The binder covers a patch of helix, loop and strand on an HPr family phosphocarrier protein from Opitutaceae, where exposed hydrophobic side chains lie beside polar groups. The binder is a nanobody, numbered sequentially rather than by an antibody scheme.

Target sequence: MKTKIVRVPWPQGLHLLPAATIVRAAQRFRSSIHVRVGSRMSEATSILGLVVLCATLNTEVRIEIQGEDEREALHAVAACFESDPSTRP

Starting nanobody: DVQLVESGGGLVQPGGSLRLSCAASGRISSNDPSGWFRQAPGKEREFVVAIRGDVISGDAVSLEGRFTISRDNAKNTVYLQINSLRPEDTAVYYCASELKLYSPSSTKTRYRLYWGQGTLVTVSS

Predicted complex (target, then binder):
């Protein structure tokens, strides 16, 4: 099991576009992937679940991963928080 | 397999209100996320609001709090209350729900996203 804390870099928070990016990344791996914001948690494979977490700009997000490919999955999912979806209108 | 059926759309005047309904043919747990999207003519489908349990998320600032989601678990139905309607709210409104896919051979949780057929809201002066 691996965990990592990242911060939400998007001015509009964890809205639909970055949530879709996270889901696409998470779906490529066999590991179980969870995203936690305070007491709220969602599987990284649920686009609506991620949006409902209500993670705003600079909010700490805990990524929790367990499985055979957890190292590669953590790298891929954490990288989503470095991308910039602000080019979307 | 679940079917989502939206209703409540129609022609309304600016400043009016509508309540859209999304009835599911199968049981939807309150812990499964549900939401509303809309697509105006010639535009991409955009997110409006979502609910999971007691948590509601949406773009309340750009929509100025005019859109309220709620759920009636007894009726297996999700609602969208739209107040102070404006011509720019004219769109086809779609309900979406994600349901957990059971997989006994995996610790990974997967979801299937279901869409309704859409209900048209037209706001004209």
């Amino acid at each position: 099991m691996k965990t990592k804390i990242v911060r939400v870099p998007w001015p509009q928070g964890l809205h639909l576009l970055p949530a879709a990016t996270i889901v696409r990344a998470a779906q490529r791996f066999r590991s179980s992937i969870h995203v936690r914001v305070g007491s709220r948690m969602s599987e990284a494979t649920s686009i609506l679940g991620l949006v409902v977490l209500c993670a705003t700009l600079n909010t700490e997000v805990r990524i929790e991963i367990q499985g055979e490919d957890e190292r590669e999955a953590l790298h891929a999912v954490a990288a989503c928080f470095e991308s910039d979806p602000s080019t979307r209108p | 397999d679940v079917q989502l059926v939206e209703s409540g759309g129609g022609l309304v005047q600016p400043g009016g209100s509508l309540r859209l309904s999304c009835a599911a043919s199968g049981r939807i747990s309150s812990n499964d996320p549900s939401g509303w999207f809309r697509q105006a003519p010639g535009k991409e489908r955009e997110f409006v609001v979502a609910i999971r349990g007691d948590v509601i998320s949406g773009d309340a600032v750009s929509l100025e709090g005019r859109f309220t989601i709620s759920r009636d678990n007894a009726k297996n139905t999700v609602y969208l209350q739209i107040n102070s309607l404006r011509p720019e709210d004219t769109a086809v409104y779609y309900c979406a729900s994600e349901l957990k896919l059971y997989s006994p051979s995996s610790t990974k949780t997967r979801y299937r996203l279901y869409w309704g057929q859409g209900t048209l809201v037209t706001v004209s002066s």

All structures and outcomes here come from computation, not from an assay. Each variant is compared with the parent sequence, the best design so far. Residues are the binder's unless assigned to the target.

## Variant 1

Q: Does Gly35Trp/Thr107Leu help or harm binding?

A: It harms predicted binding greatly. Gly35 in CDR1 and Thr107 in CDR3 only graze target Leu48 and Ser32, respectively, and the variant cannot be placed reliably. Tryptophan may lack room, though neither replacement is tested alone.

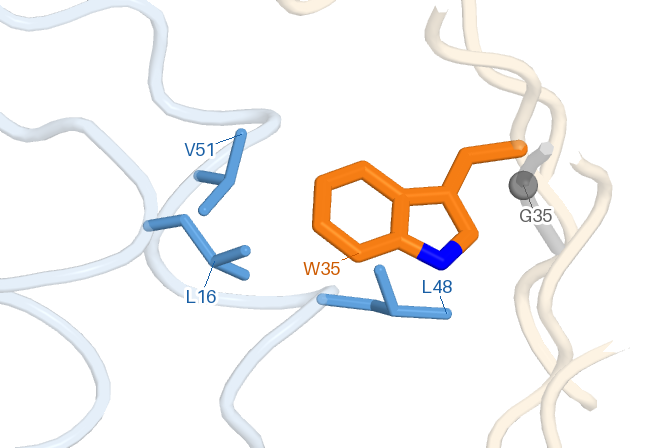
Gly35Trp near target Leu16, Leu48 and Val51, with the old residue gray, the new orange and the target's blue. These views use one predicted model apiece and draw its polar contacts as dashes; the text goes by what most predictions agree on, which may be fewer bonds.

## Variant 2

Q: How does Lys108Asp/Thr109His compare with the parent sequence?

A: It is predicted to roughly match the parent, which stays. Asp108 loses lysine's hydrogen bonds to the backbone of target Ala26 and Phe29, while His109 keeps a backbone bond to target Thr45. A new bond from Arg110 to the target's Gln27 backbone may compensate.

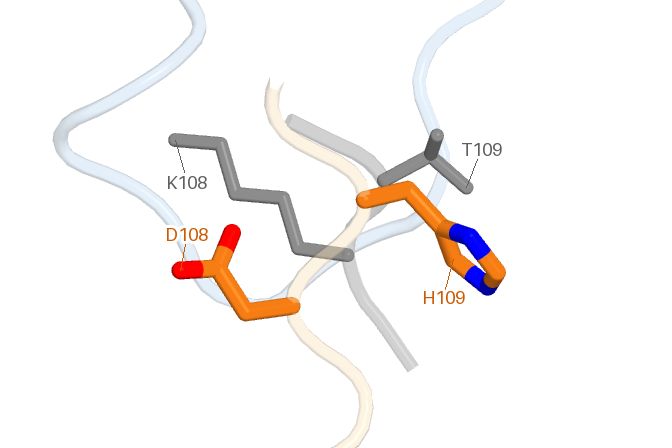
Lys108Asp/Thr109His, with the old binder laid onto the new pose.

## Variant 3

Q: Is Gly35Ile/Lys100Tyr harmful or helpful?

A: Very harmful, as modelled. Lys100 only brushes target Glu43 in the parent, and no dependable pose emerges for the variant. A second failure involving a larger residue 35 suggests that space beside target Leu48 is tight.

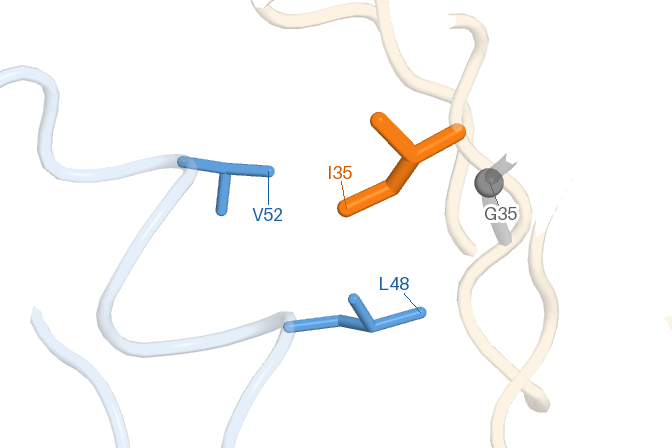
Gly35Ile beside target Leu48 and Val52.

## Variant 4

Q: Does Glu98Asp/Thr107Ser give the target a stronger partner?

A: Yes, a stronger predicted partner, and both replacements carry forward. Like glutamate, Asp98 hydrogen-bonds to target Ser46 and the backbone of target Ile47 and Leu48, while Ser107 makes no lasting contact. The shorter acid may hold the start of this helix with less flexibility, but its effect is not isolated.

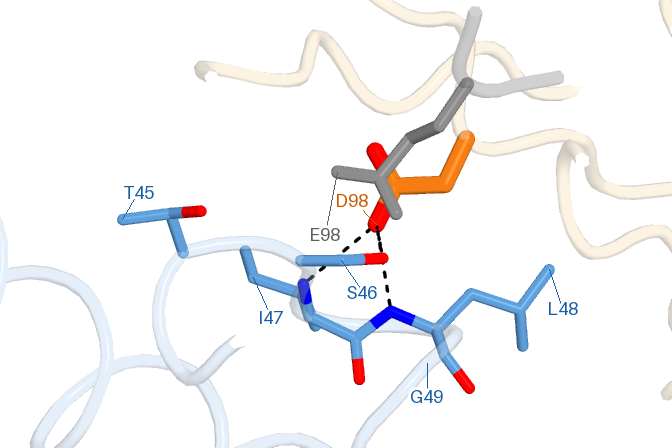
Glu98Asp against the target stretch from Thr45 to Gly49.

## Variant 5

Q: Does Ser34Glu/Arg52Ser/Lys108Ile help or harm?

A: It harms predicted binding. Ser52 loses arginine's salt bridge with target Glu43 and hydrogen bond to target Ser42. Ile108 rests against target Arg30, Ser31 and Ser32, but its side chain cannot hydrogen-bond as lysine's does. Either polar loss could matter, while residue 34 remains marginal.

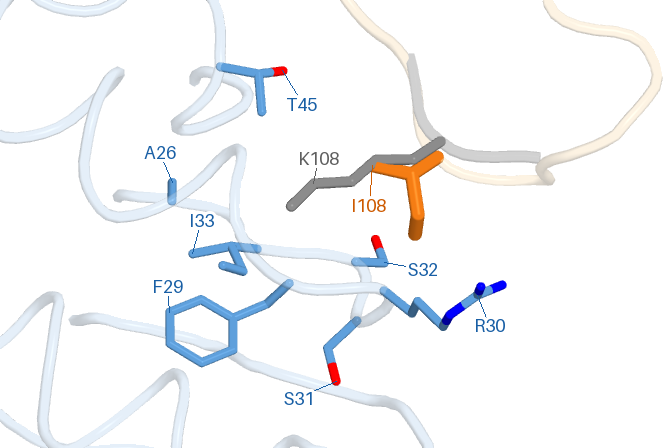
Lys108Ile near target Ala26, Phe29, Arg30, Ser31 and Ser32.

## Variant 6

Q: How does Ala96Phe/Arg110His/Tyr111Val fare against the parent sequence?

A: It is predicted to fall far short, with no trustworthy pose. In the parent, Tyr111 hydrogen-bonds to target Glu43, Arg110 bonds to the target's Gln27 backbone, and Ala96 skims target Leu48. Lost bonds or crowding by phenylalanine could be responsible.

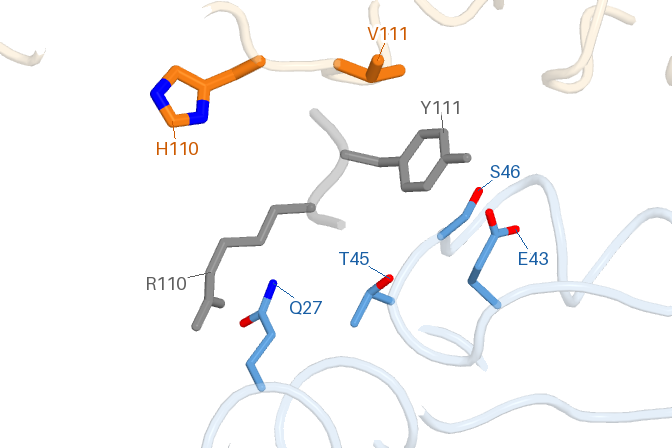
Arg110His/Tyr111Val laid onto the earlier pose, near target Gln27, Glu43, Thr45 and Ser46.

## Variant 7

Q: Is Ser97Thr/Lys108Gln/Thr109Pro harmful or helpful?

A: Helpful, by prediction, and this becomes the parent sequence. Gln108 keeps the bonds to the backbone of target Ala26 and Phe29 and adds one to that of target Ser31, fitting an amide's ability to both donate and accept. Pro109 retains the backbone bond to target Thr45, leans on target Glu43 and may stiffen CDR3. Thr97 stays peripheral, and no replacement can take sole credit.

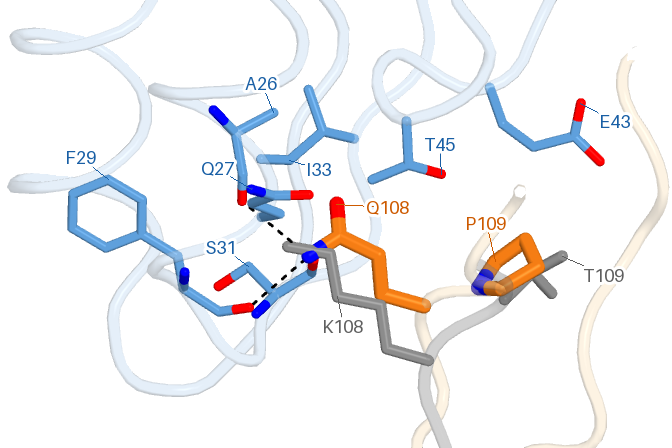
Lys108Gln/Thr109Pro with target Ala26, Phe29, Ser31, Glu43 and Thr45.

## Variant 8

Q: Does Thr97Ser/Tyr102Arg make a stronger partner?

A: No, an about equivalent one in the prediction, so the parent stays. Residue 97 grazes target Leu48 either way, and neither residue at 102 holds a contact. This suggests that the previous gain owes more to positions 108 and 109.

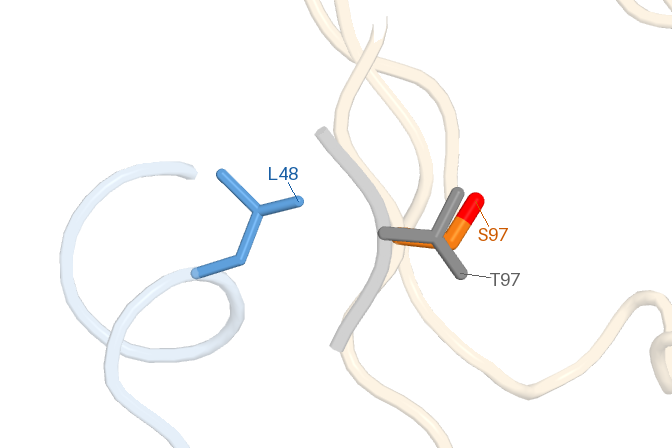
Thr97Ser beside target Leu48.

## Variant 9

Q: Does Ser34Asn/Gly35Tyr/Asp98Gly help or harm binding?

A: It harms modelled binding severely, leaving no credible arrangement. Glycine removes the carboxylate that bonds to target Ser46, Ile47 and Leu48, while Tyr35 adds bulk near that same leucine. Either change might suffice.

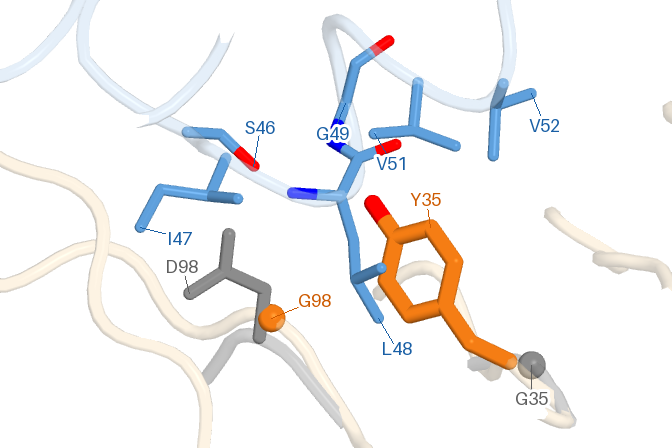
Gly35Tyr/Asp98Gly laid onto the earlier pose, near target Ser46, Ile47, Leu48 and Val51.

## Variant 10

Q: How does Val55Trp compare with the parent sequence?

A: It is expected to perform about equally and is not kept. In CDR2, valine touches target Arg40, whereas tryptophan also reaches target Met41 and Val52. Elsewhere, Trp115 loses contact with target Leu16, so gains and losses may cancel.

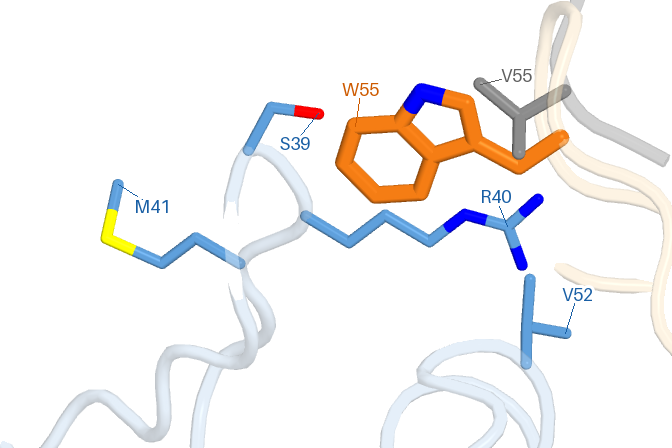
Val55Trp with target Ser39, Arg40, Met41 and Val52.

## Variant 11

Q: Is Arg52His/Leu113Ile harmful or helpful?

A: Harmful, according to the prediction. The shorter, mostly neutral histidine loses arginine's links to target Ser42 and Glu43. Ile113 keeps contact with target Leu48 but gives up target Ile47, so the cost may come from either position.

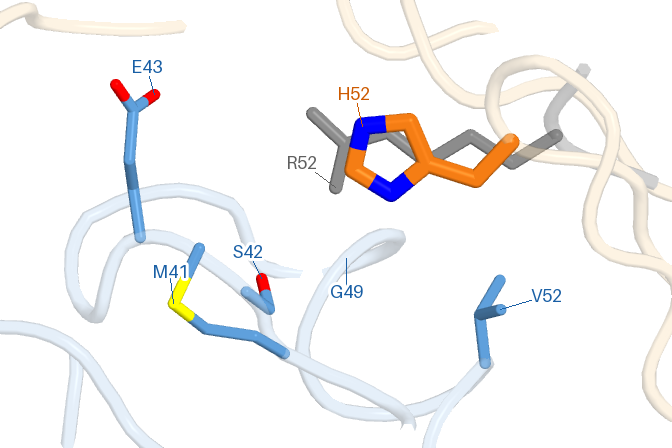
Arg52His near target Met41, Ser42, Glu43, Gly49 and Val52.

## Variant 12

Q: Does Pro33Ile give the target a stronger partner?

A: Yes, a stronger one as computed, and it becomes the parent sequence. Proline lies against target Leu48 and Gly49, whereas isoleucine spans target Leu48 and Val52, plausibly covering the hydrophobic helix better. Framework residues Arg45 and Phe47 gain contacts with target Leu16 and Val52, respectively. Arg52 loses its links to target Ser42 and Glu43, so these appear dispensable here.

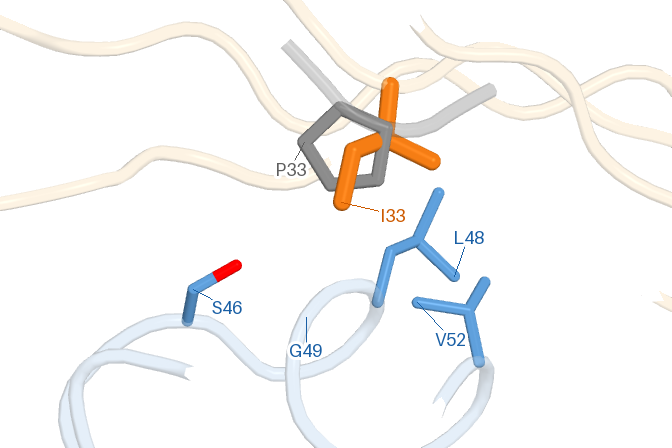
Pro33Ile with target Ser46, Leu48, Gly49 and Val52.

## Variant 13

Q: Does Ser57Tyr help or harm?

A: Neither, really, in the prediction, and serine stays. Both side chains rest on target Val52, and the larger ring finds no additional partner.

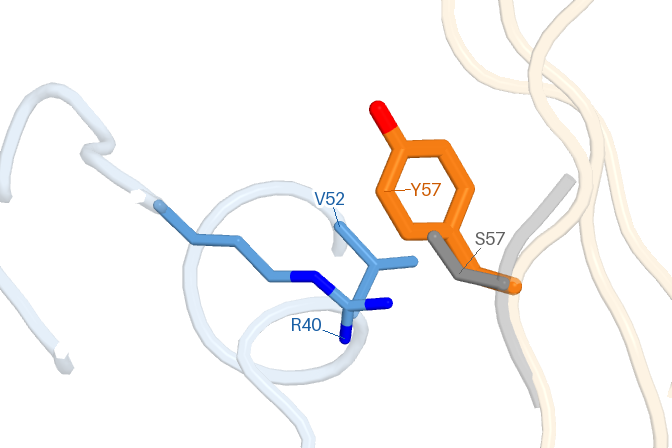
Ser57Tyr near target Arg40 and Val52.

## Variant 14

Q: How does Asp59Met/Asp98Tyr/Arg110Tyr fare against the parent sequence?

A: It is predicted to do far worse, with no reliable placement. In the parent, Asp59 has no persistent contact and Arg110 touches target Gln27. The likeliest cause is Tyr98, whose bulky ring seems ill suited to reproducing aspartate's bonds with target Ser46, Ile47 and Leu48.

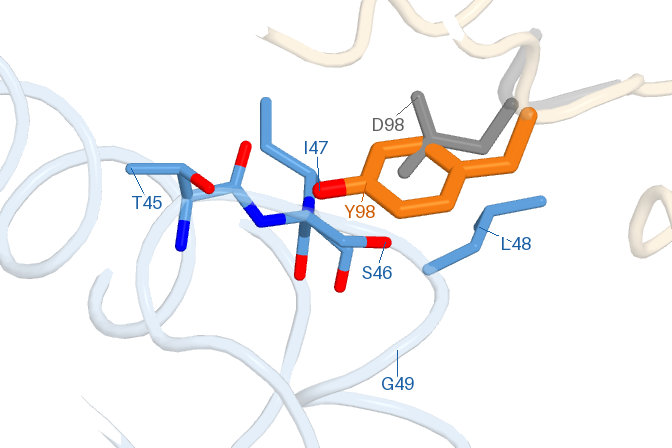
Asp98Tyr laid onto the earlier pose, beside target Thr45 to Gly49.

## Variant 15

Q: Is Asp98Leu harmful or helpful?

A: Very harmful, as modelled, with no convincing pose. Leucine branches like aspartate, but its side chain cannot accept hydrogen bonds from target Ser46 or the backbone of target Ile47 and Leu48. This lone replacement suggests that the spot needs polarity despite its hydrophobic neighbours.

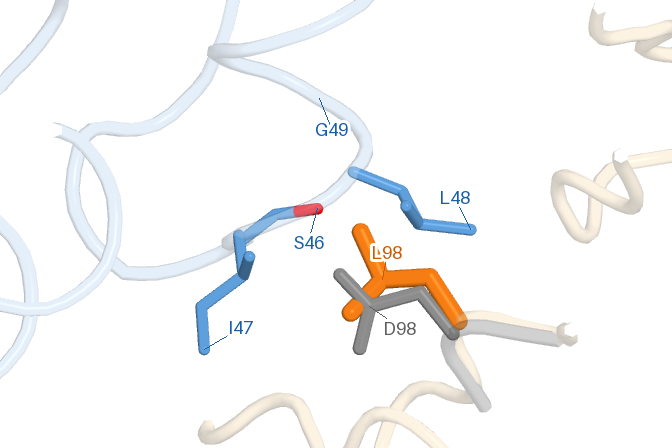
Asp98Leu laid onto the earlier pose, beside target Ser46 to Gly49.

## Variant 16

Q: Does Asp98Leu/Arg110Thr/Tyr111Gln make a stronger partner?

A: No, a far weaker predicted one, whose position is uncertain. It removes Asp98's carboxylate, the arginine touching target Gln27, and the ring lying on target Glu43, Thr45 and Ser46. Since Asp98Leu alone is so damaging, the other replacements cannot be judged.

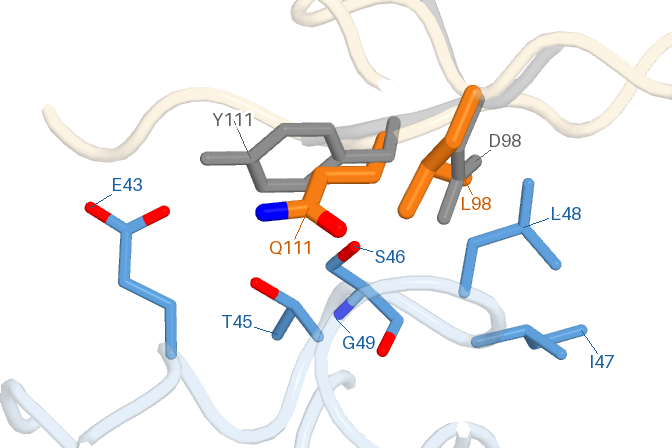
Asp98Leu/Tyr111Gln laid onto the earlier pose, near target Glu43 and Thr45 to Gly49.

## The best design

The best design is variant 12, carrying Pro33Ile/Ser97Thr/Glu98Asp/Thr107Ser/Lys108Gln/Thr109Pro. It is predicted to bind far better than the start, through a confidently modelled interface.

Final sequence: DVQLVESGGGLVQPGGSLRLSCAASGRISSNDISGWFRQAPGKEREFVVAIRGDVISGDAVSLEGRFTISRDNAKNTVYLQINSLRPEDTAVYYCATDLKLYSPSSSQPRYRLYWGQGTLVTVSS

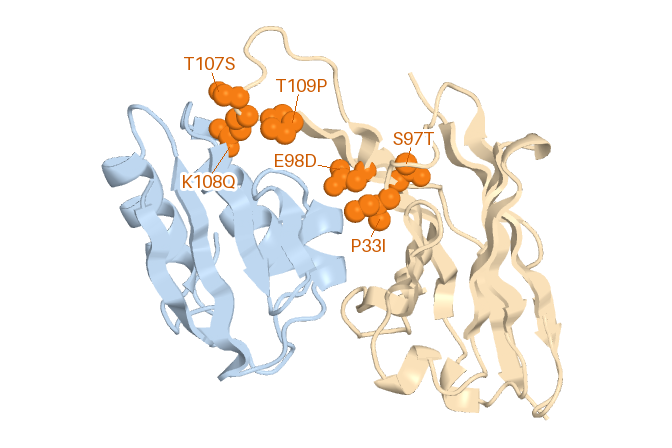
The final complex, with the target pale blue, the binder pale orange and side chains that differ from the start as orange spheres.

## What this target wants

The predictions favor an acid at binder position 98, aspartate in the best design, bonding to target Ser46 and the backbone of target Ile47 and Leu48. They favor hydrophobic cover nearby: Ile33, Phe37, Phe47, Leu113 and Trp115 together meet target Leu16, Ile47, Leu48, Val51 and Val52. On the polar side, the favored CDR3 offers Gln108's amide to the backbone of target Ala26 and Phe29, with Pro109 and Tyr111 against target Glu43 and Thr45.

The predictions most clearly disfavor losing the acid at 98. They also argue against bulk at Gly35 and against replacing Arg52 or Tyr111, though only from combined replacements. Larger aromatic side chains at 55 or 57 bring no predicted benefit.